Mutating an antibody Fv against the bacterial ribonuclease P protein component

The target is the protein component of bacterial ribonuclease P: MKFETLKRKSDFSRVIKEGSCKRDKYLTLYIFKKAETFGLVRIGLGVSKKIGGAVLRNRIKRVLREALRKVEIKSYNNLDILILVKLDIVTASFLEIKNKLEYSLNSFLTGQL

The starting Fv, with heavy (HC) and light (LC) chains each numbered sequentially: VH: EVQLQQSGPVLVKPGASVKISCKASGYTFTIEYTHWVRQSNGKSLEWIGRIYNGTGKTSYKHNFKDKASLTVDKSSSTAYMELHSLTSEDSAVYYCARDNLDYWGQGTTLTVSS VL: QAVVTQESALTTSPGETVTLTCRSSTGAITERRPANWVQEKPDHLFTGLIAGTKHRVPGVPARFSGSLIGDKAALTITGAQTEDEAIYFCALYHKDQYVFGGGTKLTVL

Here is the predicted structure of the unmutated complex.
């Protein structure tokens, strides 16, 4: 999917405070739909410090961004999404990461679990 | 699969209050907005207000600020509109709609008659 | 205080292309001031067609398209069908609120 990077601290705070949250073994998702614009999806990624140092965490974020580009989500525009990735996802293949992200995002957006 | 199911028609006397429900299904309620719109006898549509279902934050058209109160129950995925101090001029069909006005409830007919 | 203006009525025939327009009194319709299109059929059946000026709502037939023509929003029905006979409302989104036009009655003969 096409998306931009969620950058501002205030936007991160709003997504956490006012957004809806879903947690599972691999991910914590926060989603906030903006009412004021019909815009692009923005995504912030967080990788747990328990996984390792900054070089490893940045490499994991790059893999996650590559996986997200191959994810398809149903018909939501103007979303701010924060994805917090947990240790267990590190042992997954690229395809497993992409499929898990796609499943988790679409299940959350449609209300089907 | 997206559905908005509203409560049934209401007949009340002037001065009464009424609460209209809008039960949502087929989507994640707490990430969405619910809008309320009425259609009066003259076929015109009036936007009343909206609520963010996740936090209950509201916004109203100025002339409805004292007429309508919007709430949600997240556990039942239900939005509510309470209308106050009703007069015959409030007789209309009232609708809930999802954000972007993409899916609408079936409407709730309100008749205010002495 | 925006006034949203639409044609009051239009007549077309099956297979024809018809365009409905929507204009705001307070400025141009733009990506930041988008218009939505909603269809009303008999027995209070309201269905969203177009959001954000040009984005077809999922499940809406492909013959419906939204666009900008100058400073106006436009709803085009390419190859109108008899079932498209309805009232079409334009809704302008601005500063957290919707303002509706008066609706266009489309007759398909």
């Amino acid at each position: 999917m096409k998306f931009e990077t969620l950058k501002r601290k205030s936007d991160f705070s709003r997504v956490i405070k006012e957004g809806s949250c879903k947690r599972d073994k691999y991910l914590t998702l926060y989603i906030f739909k903006k009412a004021e614009t019909f815009g692009l999806v923005r995504i912030g990624l967080g990788v747990s410090k328990k996984i390792g140092g900054a070089v490893l965490r940045n490499r994991i974020k790059r893999v996650l961004r590559e996986a997200l580009r191959k994810v398809e989500i149903k018909s939501y525009n103007n979303l701010d999404i924060l994805i917090l990735v947990k240790l267990d996802i590190v042992t997954a293949s690229f395809l497993e990461i992409k499929n898990k992200l796609e499943y988790s995002l679409n299940s959350f957006l449609t209300g089907q679990l | 699969e997206v559905q908005l199911q509203q409560s049934g028609p209401v007949l009340v006397k002037p001065g009464a209050s009424v609460k209209i429900s809008c039960k949502a299904s087929g989507y994640t309620f707490t990430i969405e907005y619910t809008h309320w719109v009425r259609q009066s006898n003259g076929k015109s549509l009036e936007w009343i207000g909206r609520i963010y279902n996740g936090t209950g934050k509201t916004s109203y058209k100025h002339n409805f600020k004292d007429k309508a109160s919007l709430t949600v129950d997240k556990s039942s995925s239900t939005a509510y509109m309470e209308l106050h101090s009703l007069t015959s001029e409030d007789s209309a069909v009232y609708y809930c709609a999802r954000d972007n006005l993409d899916y609408w409830g079936q409407g709730t007919t309100l008749t205010v008659s002495s | 205080q925006a006034v949203v203006t639409q044609e009051s009525a239009l007549t077309t025939s099956p297979g024809e292309t018809v365009t409905l327009t929507c204009r705001s009194s307070t400025g141009a319709i733009t990506e930041r001031r988008p218009a939505n299109w909603v269809q009303e059929k008999p027995d209070h059946l309201f269905t969203g067609l177009i959001a954000g000026t040009k984005h077809r709502v999922p499940g809406v037939p492909a013959r419906f398209s939204g666009s900008l023509i100058g400073d106006k929003a436009a709803l085009t029905i390419t190859g109108a069908q008899t079932e498209d006979e309805a009232i079409y409302f334009c809704a302008l989104y601005h500063k957290d609120q919707y303002v509706f036009g008066g609706g266009t009655k489309l007759t398909v003969l």

All structures and binding effects described here are predicted by computation, and none has been measured in a laboratory.

The first trial is HC p.Tyr33Trp in CDR-H1. The tyrosine lies against target Lys33, Lys34 and Ala35 and hydrogen bonds to the Lys33 backbone. Predicted binding is far weaker than for the starting design, which remains the template. No reliable bound arrangement emerges. Tryptophan is aromatic too, but its larger ring and lack of a hydroxyl probably fit this spot poorly.

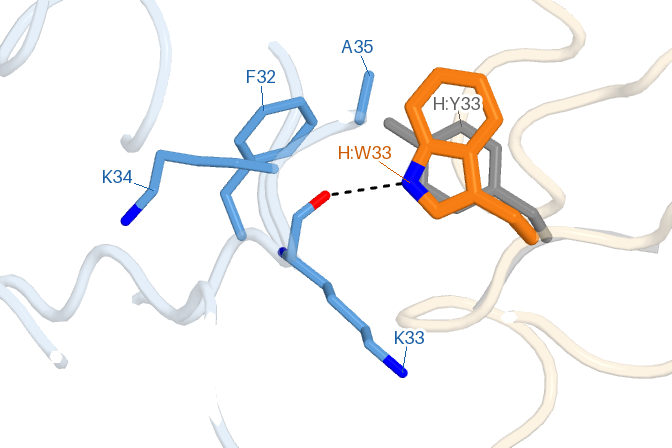
HC p.Tyr33Trp beside target Phe32 to Ala35, with the old side chain gray, the new one orange and the target blue. Dashes in these pictures mark polar contacts in a single prediction; some don't hold up in repeat predictions, and the text doesn't count them.

Next door, HC p.Glu32Arg replaces a glutamate that rests against target Lys33 and forms a salt bridge with it. The mutation is predicted to impair binding severely. The Fv cannot be placed with confidence, plausibly because an attractive charge pair has become a repulsive one.

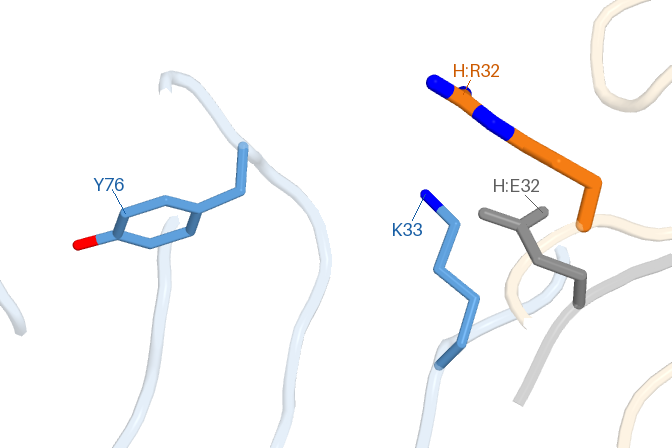
HC p.Glu32Arg with target Lys33 and Tyr76.

HC p.Tyr33Val puts a small, branched side chain where the tyrosine meets target Lys33 to Ala35. The modelled interface deteriorates sharply, leaving no dependable contacts to read. Valine has neither the ring's reach nor its hydroxyl, so hydrophobic character alone seems insufficient.

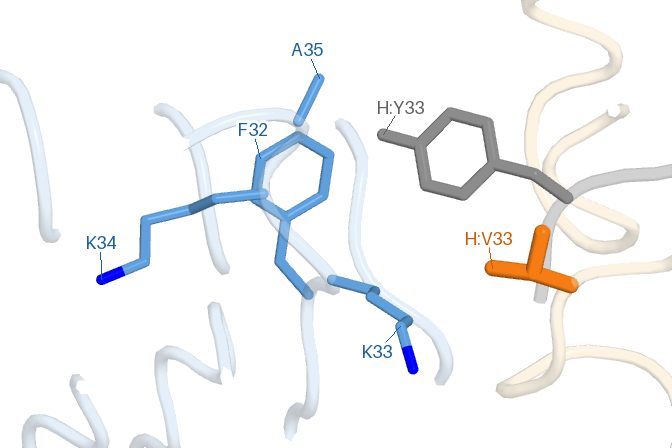
HC p.Tyr33Val with target Phe32 to Ala35.

In CDR-H3, HC p.Asp99Arg changes the other acidic residue that touches target Lys33 and pairs with its charge. This is predicted to weaken binding greatly, and the complex has no well-defined geometry. A long, positive side chain beside the target lysine is the likely problem.

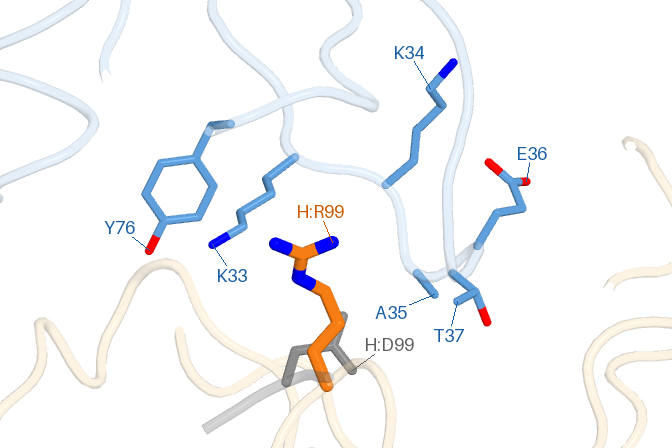
HC p.Asp99Arg with target Lys33 to Thr37 and Tyr76.

LC p.Glu31Thr alters a CDR-L1 glutamate with no persistent target contact. Predicted binding is essentially unchanged, and the mutation is not kept. The threonine only grazes target Phe38, while LC Pro34 gains contact with target Thr37. The position appears too peripheral for this swap to matter.

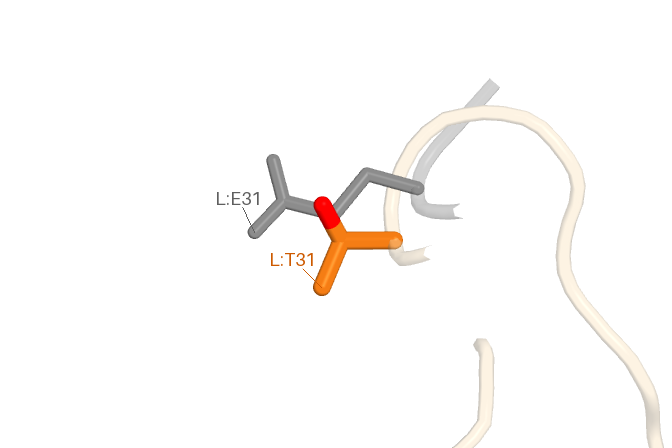
LC p.Glu31Thr, with the old binder overlaid on the new pose and no target residue near enough to draw.

The next trial combines HC p.Tyr33Asp/p.Tyr52Asn. HC Tyr33 covers target Lys33 to Ala35, while HC Tyr52 in CDR-H2 leans on target Phe32 and hydrogen bonds to the Glu18 backbone. The pair is predicted to diminish binding drastically, with no credible docking. Trading both rings for short polar groups presumably removes much of the packing, though their separate effects are unknown.

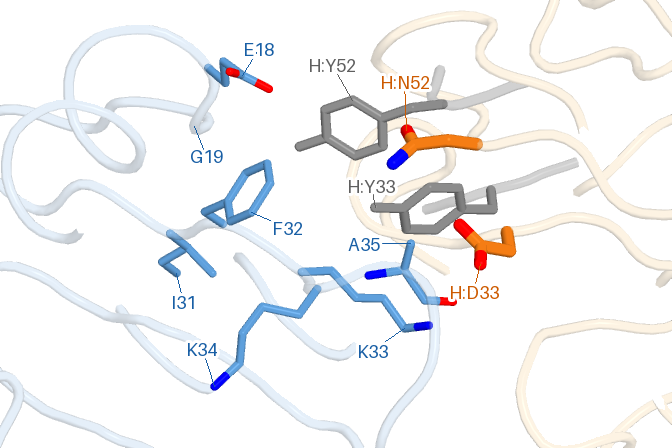
HC p.Tyr33Asp/p.Tyr52Asn with target Glu18, Gly19 and Ile31 to Ala35.

HC p.Asp99Lys returns to the aspartate that pairs with target Lys33. Predicted binding is much weaker, and the placement of the Fv is uncertain. Lysine behaves like arginine here, supporting the idea that positive charge is unwelcome at this position.

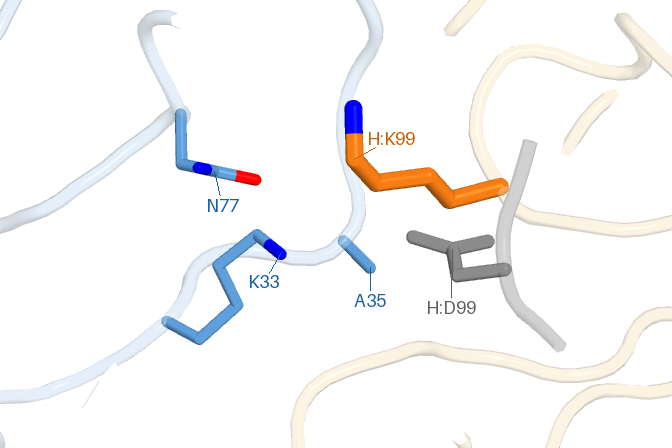
HC p.Asp99Lys with target Lys33, Ala35 and Asn77.

HC p.Thr28Asn changes a CDR-H1 threonine that touches target Phe108 and hydrogen bonds to the backbones of Phe108 and Gly111. Predicted binding stays about level, so the template keeps threonine. Asparagine preserves the Phe108 interactions and touches Gly111 without bonding to it, while the HC Thr30 backbone loses its bond to target Ser20. Either small polar residue apparently serves here.

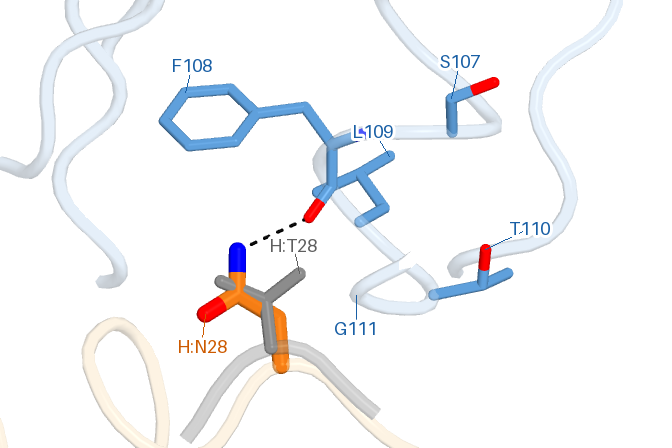
HC p.Thr28Asn with target Ser107 to Gly111.

Also in CDR-H1, HC p.Ile31Leu replaces an isoleucine nestled against target Ile31, Phe108 and Leu109. The modelled interface deteriorates badly, and no trustworthy pose remains. Since the two side chains are isomers, this hydrophobic patch may be sensitive to branching, although there are no new contacts to confirm that.

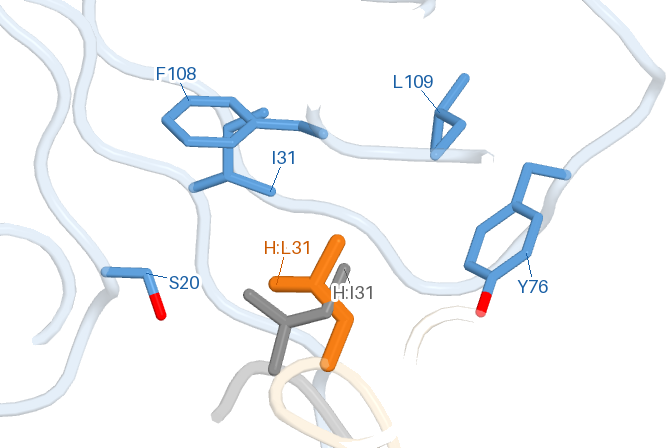
HC p.Ile31Leu with target Ser20, Ile31, Tyr76, Phe108 and Leu109.

LC p.Gly52Val adds a side chain in CDR-L2, where glycine only brushes target Phe38. It is predicted to strengthen binding, and this design becomes the template. Valine sits against target Thr37, Phe38 and Tyr76, and HC Asp102 also reaches Tyr76. LC His55 lets go of target Phe38, and LC Tyr93 of target Glu36. Filling the space beside the aromatic rings with a compact hydrophobic group likely outweighs those losses.

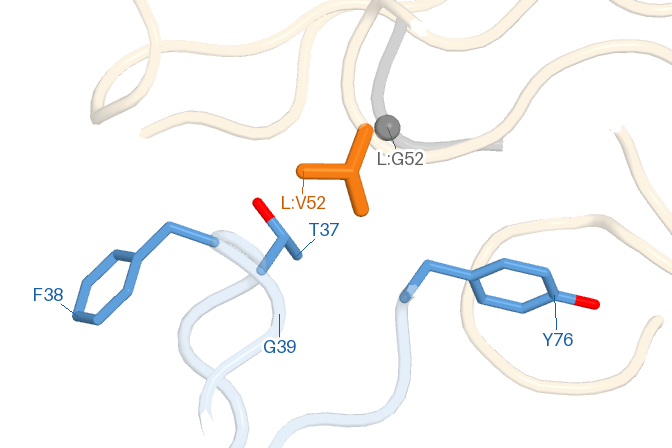
LC p.Gly52Val with target Thr37, Phe38, Gly39 and Tyr76.

On that template comes HC p.Tyr33Asn/LC p.Tyr98Arg. HC Tyr33 still covers target Lys33 to Ala35, now bonding to the backbones of both Lys33 and Ala35, while LC Tyr98 in CDR-L3 makes marginal contact with target Thr37. Predicted binding is far weaker, without a convincing bound structure. Earlier single mutations make the loss of HC Tyr33 a plausible cause, but the arginine may contribute.

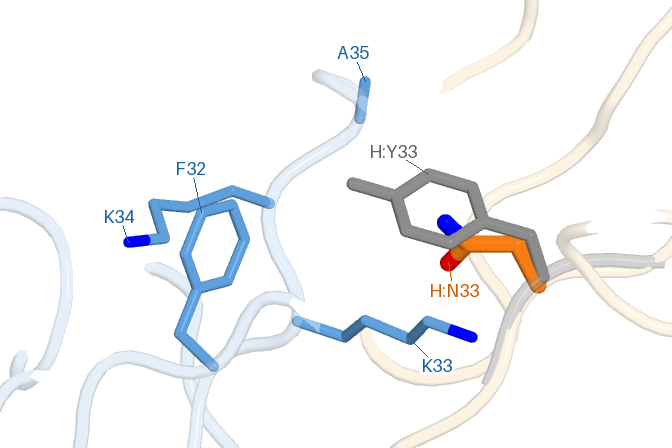
HC p.Tyr33Asn, overlaid on the earlier design's pose, with target Phe32 to Ala35.

HC p.Gly54Asn changes a CDR-H2 glycine that has no regular target partner. The modelled interface improves, and the mutation joins LC Val52 in the template. Asparagine hydrogen bonds to the backbones of target Glu18 and Gly19 and rests on Ser20, although the HC Thr30 backbone gives up its bond to that serine. A short amide seems well suited to the exposed backbone of this stretch.

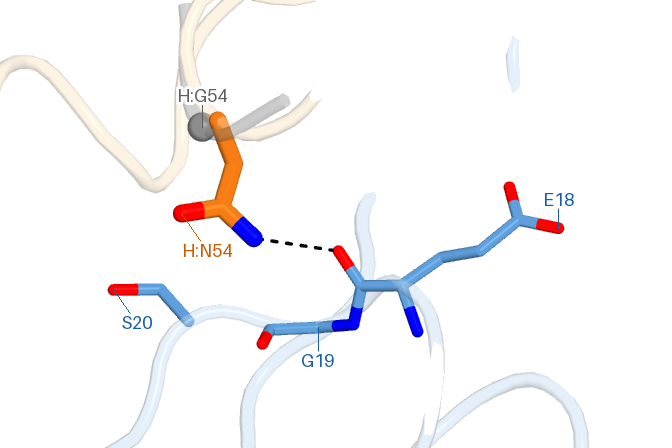
HC p.Gly54Asn with target Glu18, Gly19 and Ser20.

HC p.Asp99Tyr/LC p.Lys54Thr replaces the aspartate salt-bridged to target Lys33, together with a CDR-L2 lysine that makes no lasting contact. The pair is predicted to boost binding, and both mutations enter the template. HC Tyr99 lies along target Lys33, Lys34, Ala35, Thr37 and Asn77 and hydrogen bonds to the Lys34 and Glu36 backbones, while LC Thr54 finds no consistent partner. Elsewhere, HC Tyr52 picks up packing and a backbone bond with target Glu18, LC Pro34 meets target Phe38, and HC Asp102 loses a hydrogen bond to target Tyr76.

So the salt bridge from HC position 99 appears replaceable. A neutral ring may compensate through packing and hydrogen bonding, without the repulsion expected from arginine or lysine. Neither mutation is tested alone, however, so the gain belongs to the pair.

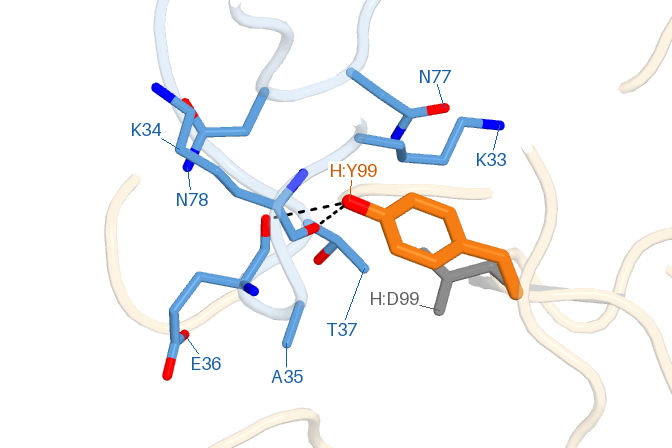
HC p.Asp99Tyr with target Lys33 to Thr37, Asn77 and Asn78.

HC p.Tyr33Gln puts a flexible amide in place of the ring that spans target Lys33 to Ala35 and bonds to their backbone. It is predicted to impair binding heavily. Glutamine makes only a hydrogen bond to the target Lys34 backbone. HC Tyr52 also releases target Glu18, and HC Asn54 slips off Ser20. New contacts from HC Lys57, HC Tyr99 and LC Pro34 do not compensate, suggesting that this site needs tyrosine's shape as well as a polar group.

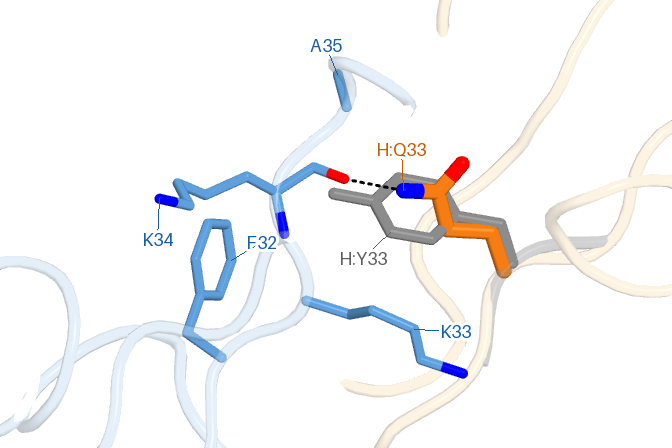
HC p.Tyr33Gln with target Phe32 to Ala35.

In HC p.Ile31Phe/LC p.Glu31Val, the outgoing isoleucine contacts target Ser20, Ile31, Phe108 and Leu109, and the glutamate by now rests on target Phe38. Predicted binding is much weaker. Phenylalanine keeps target Ile31 and Phe108 and reaches Lys33 and Leu79 but leaves Leu109, while valine scarcely meets Phe38. The backbones of HC Thr30 and Phe31 bond to target Ser20, but HC Thr28 loses its bond to target Gly111 and HC Asn54 its contact with Ser20. As with leucine, a shape mismatch in the hydrophobic patch is plausible, though the LC mutation may share the blame.

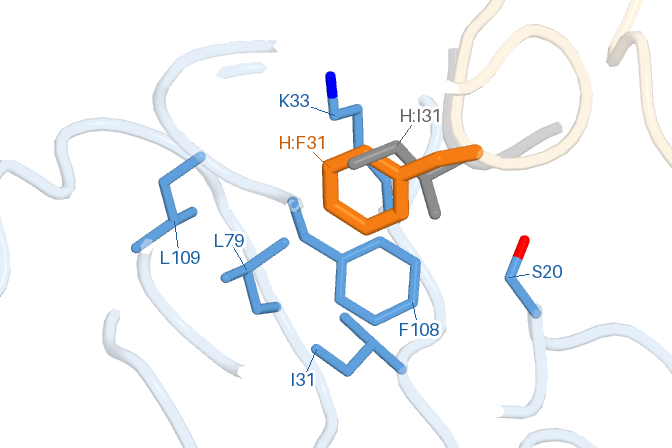
HC p.Ile31Phe with target Ser20, Ile31, Lys33, Leu79, Phe108 and Leu109.

HC p.Thr55Asn/LC p.Val52Phe changes a CDR-H2 threonine touching target Glu18 and the valine set against target Thr37, Phe38 and Tyr76. The combination is predicted to diminish binding and is not kept. Asparagine hydrogen bonds to target Glu18. Phenylalanine contacts target Thr37, Tyr76 and Asn77 but not Phe38, which LC Glu31 also loses. The ring may be too bulky for valine's niche, but the two effects cannot be separated.

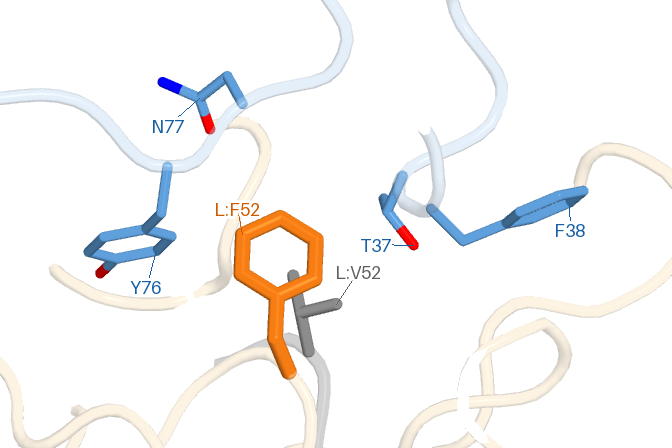
LC p.Val52Phe with target Thr37, Phe38, Tyr76 and Asn77.

The best design overall carries HC p.Gly54Asn/p.Asp99Tyr and LC p.Gly52Val/p.Lys54Thr, and its predicted binding is far stronger than that of the starting Fv. Its sequence is: VH: EVQLQQSGPVLVKPGASVKISCKASGYTFTIEYTHWVRQSNGKSLEWIGRIYNNTGKTSYKHNFKDKASLTVDKSSSTAYMELHSLTSEDSAVYYCARYNLDYWGQGTTLTVSS VL: QAVVTQESALTTSPGETVTLTCRSSTGAITERRPANWVQEKPDHLFTGLIAVTTHRVPGVPARFSGSLIGDKAALTITGAQTEDEAIYFCALYHKDQYVFGGGTKLTVL

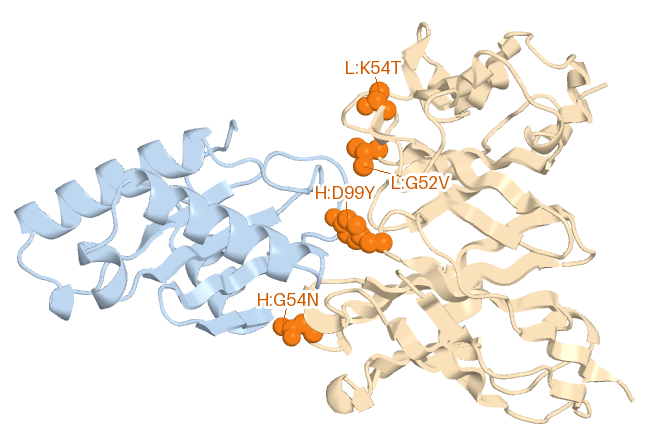
The final complex, with the target pale blue, the binder pale orange and side chains that differ from the start as orange spheres.

The predictions favor a binder that covers the target segment from Lys33 to Thr37 with tyrosines, which both pack and hydrogen bond to its backbone. HC Tyr33, HC Tyr99 and LC Tyr93 do this, and no tested replacement for HC Tyr33 is tolerated. Nearby, they favor an acidic HC Glu32 facing target Lys33, and the branched shape of HC Ile31 against target Ile31, Phe108 and Leu109.

Around that core, the preferred design has a compact hydrophobic LC Val52 beside target Phe38 and Tyr76. HC Tyr52 and Asn54 engage the target backbone around Glu18 and Gly19, and either threonine or asparagine suits HC position 28. Both glycine replacements improve predicted binding, so unused space at the rim is worth examining. The predictions argue against positive charge at HC positions 32 and 99, against reshaping HC Ile31 or Tyr33 even conservatively, and, more tentatively, against a large ring at LC position 52.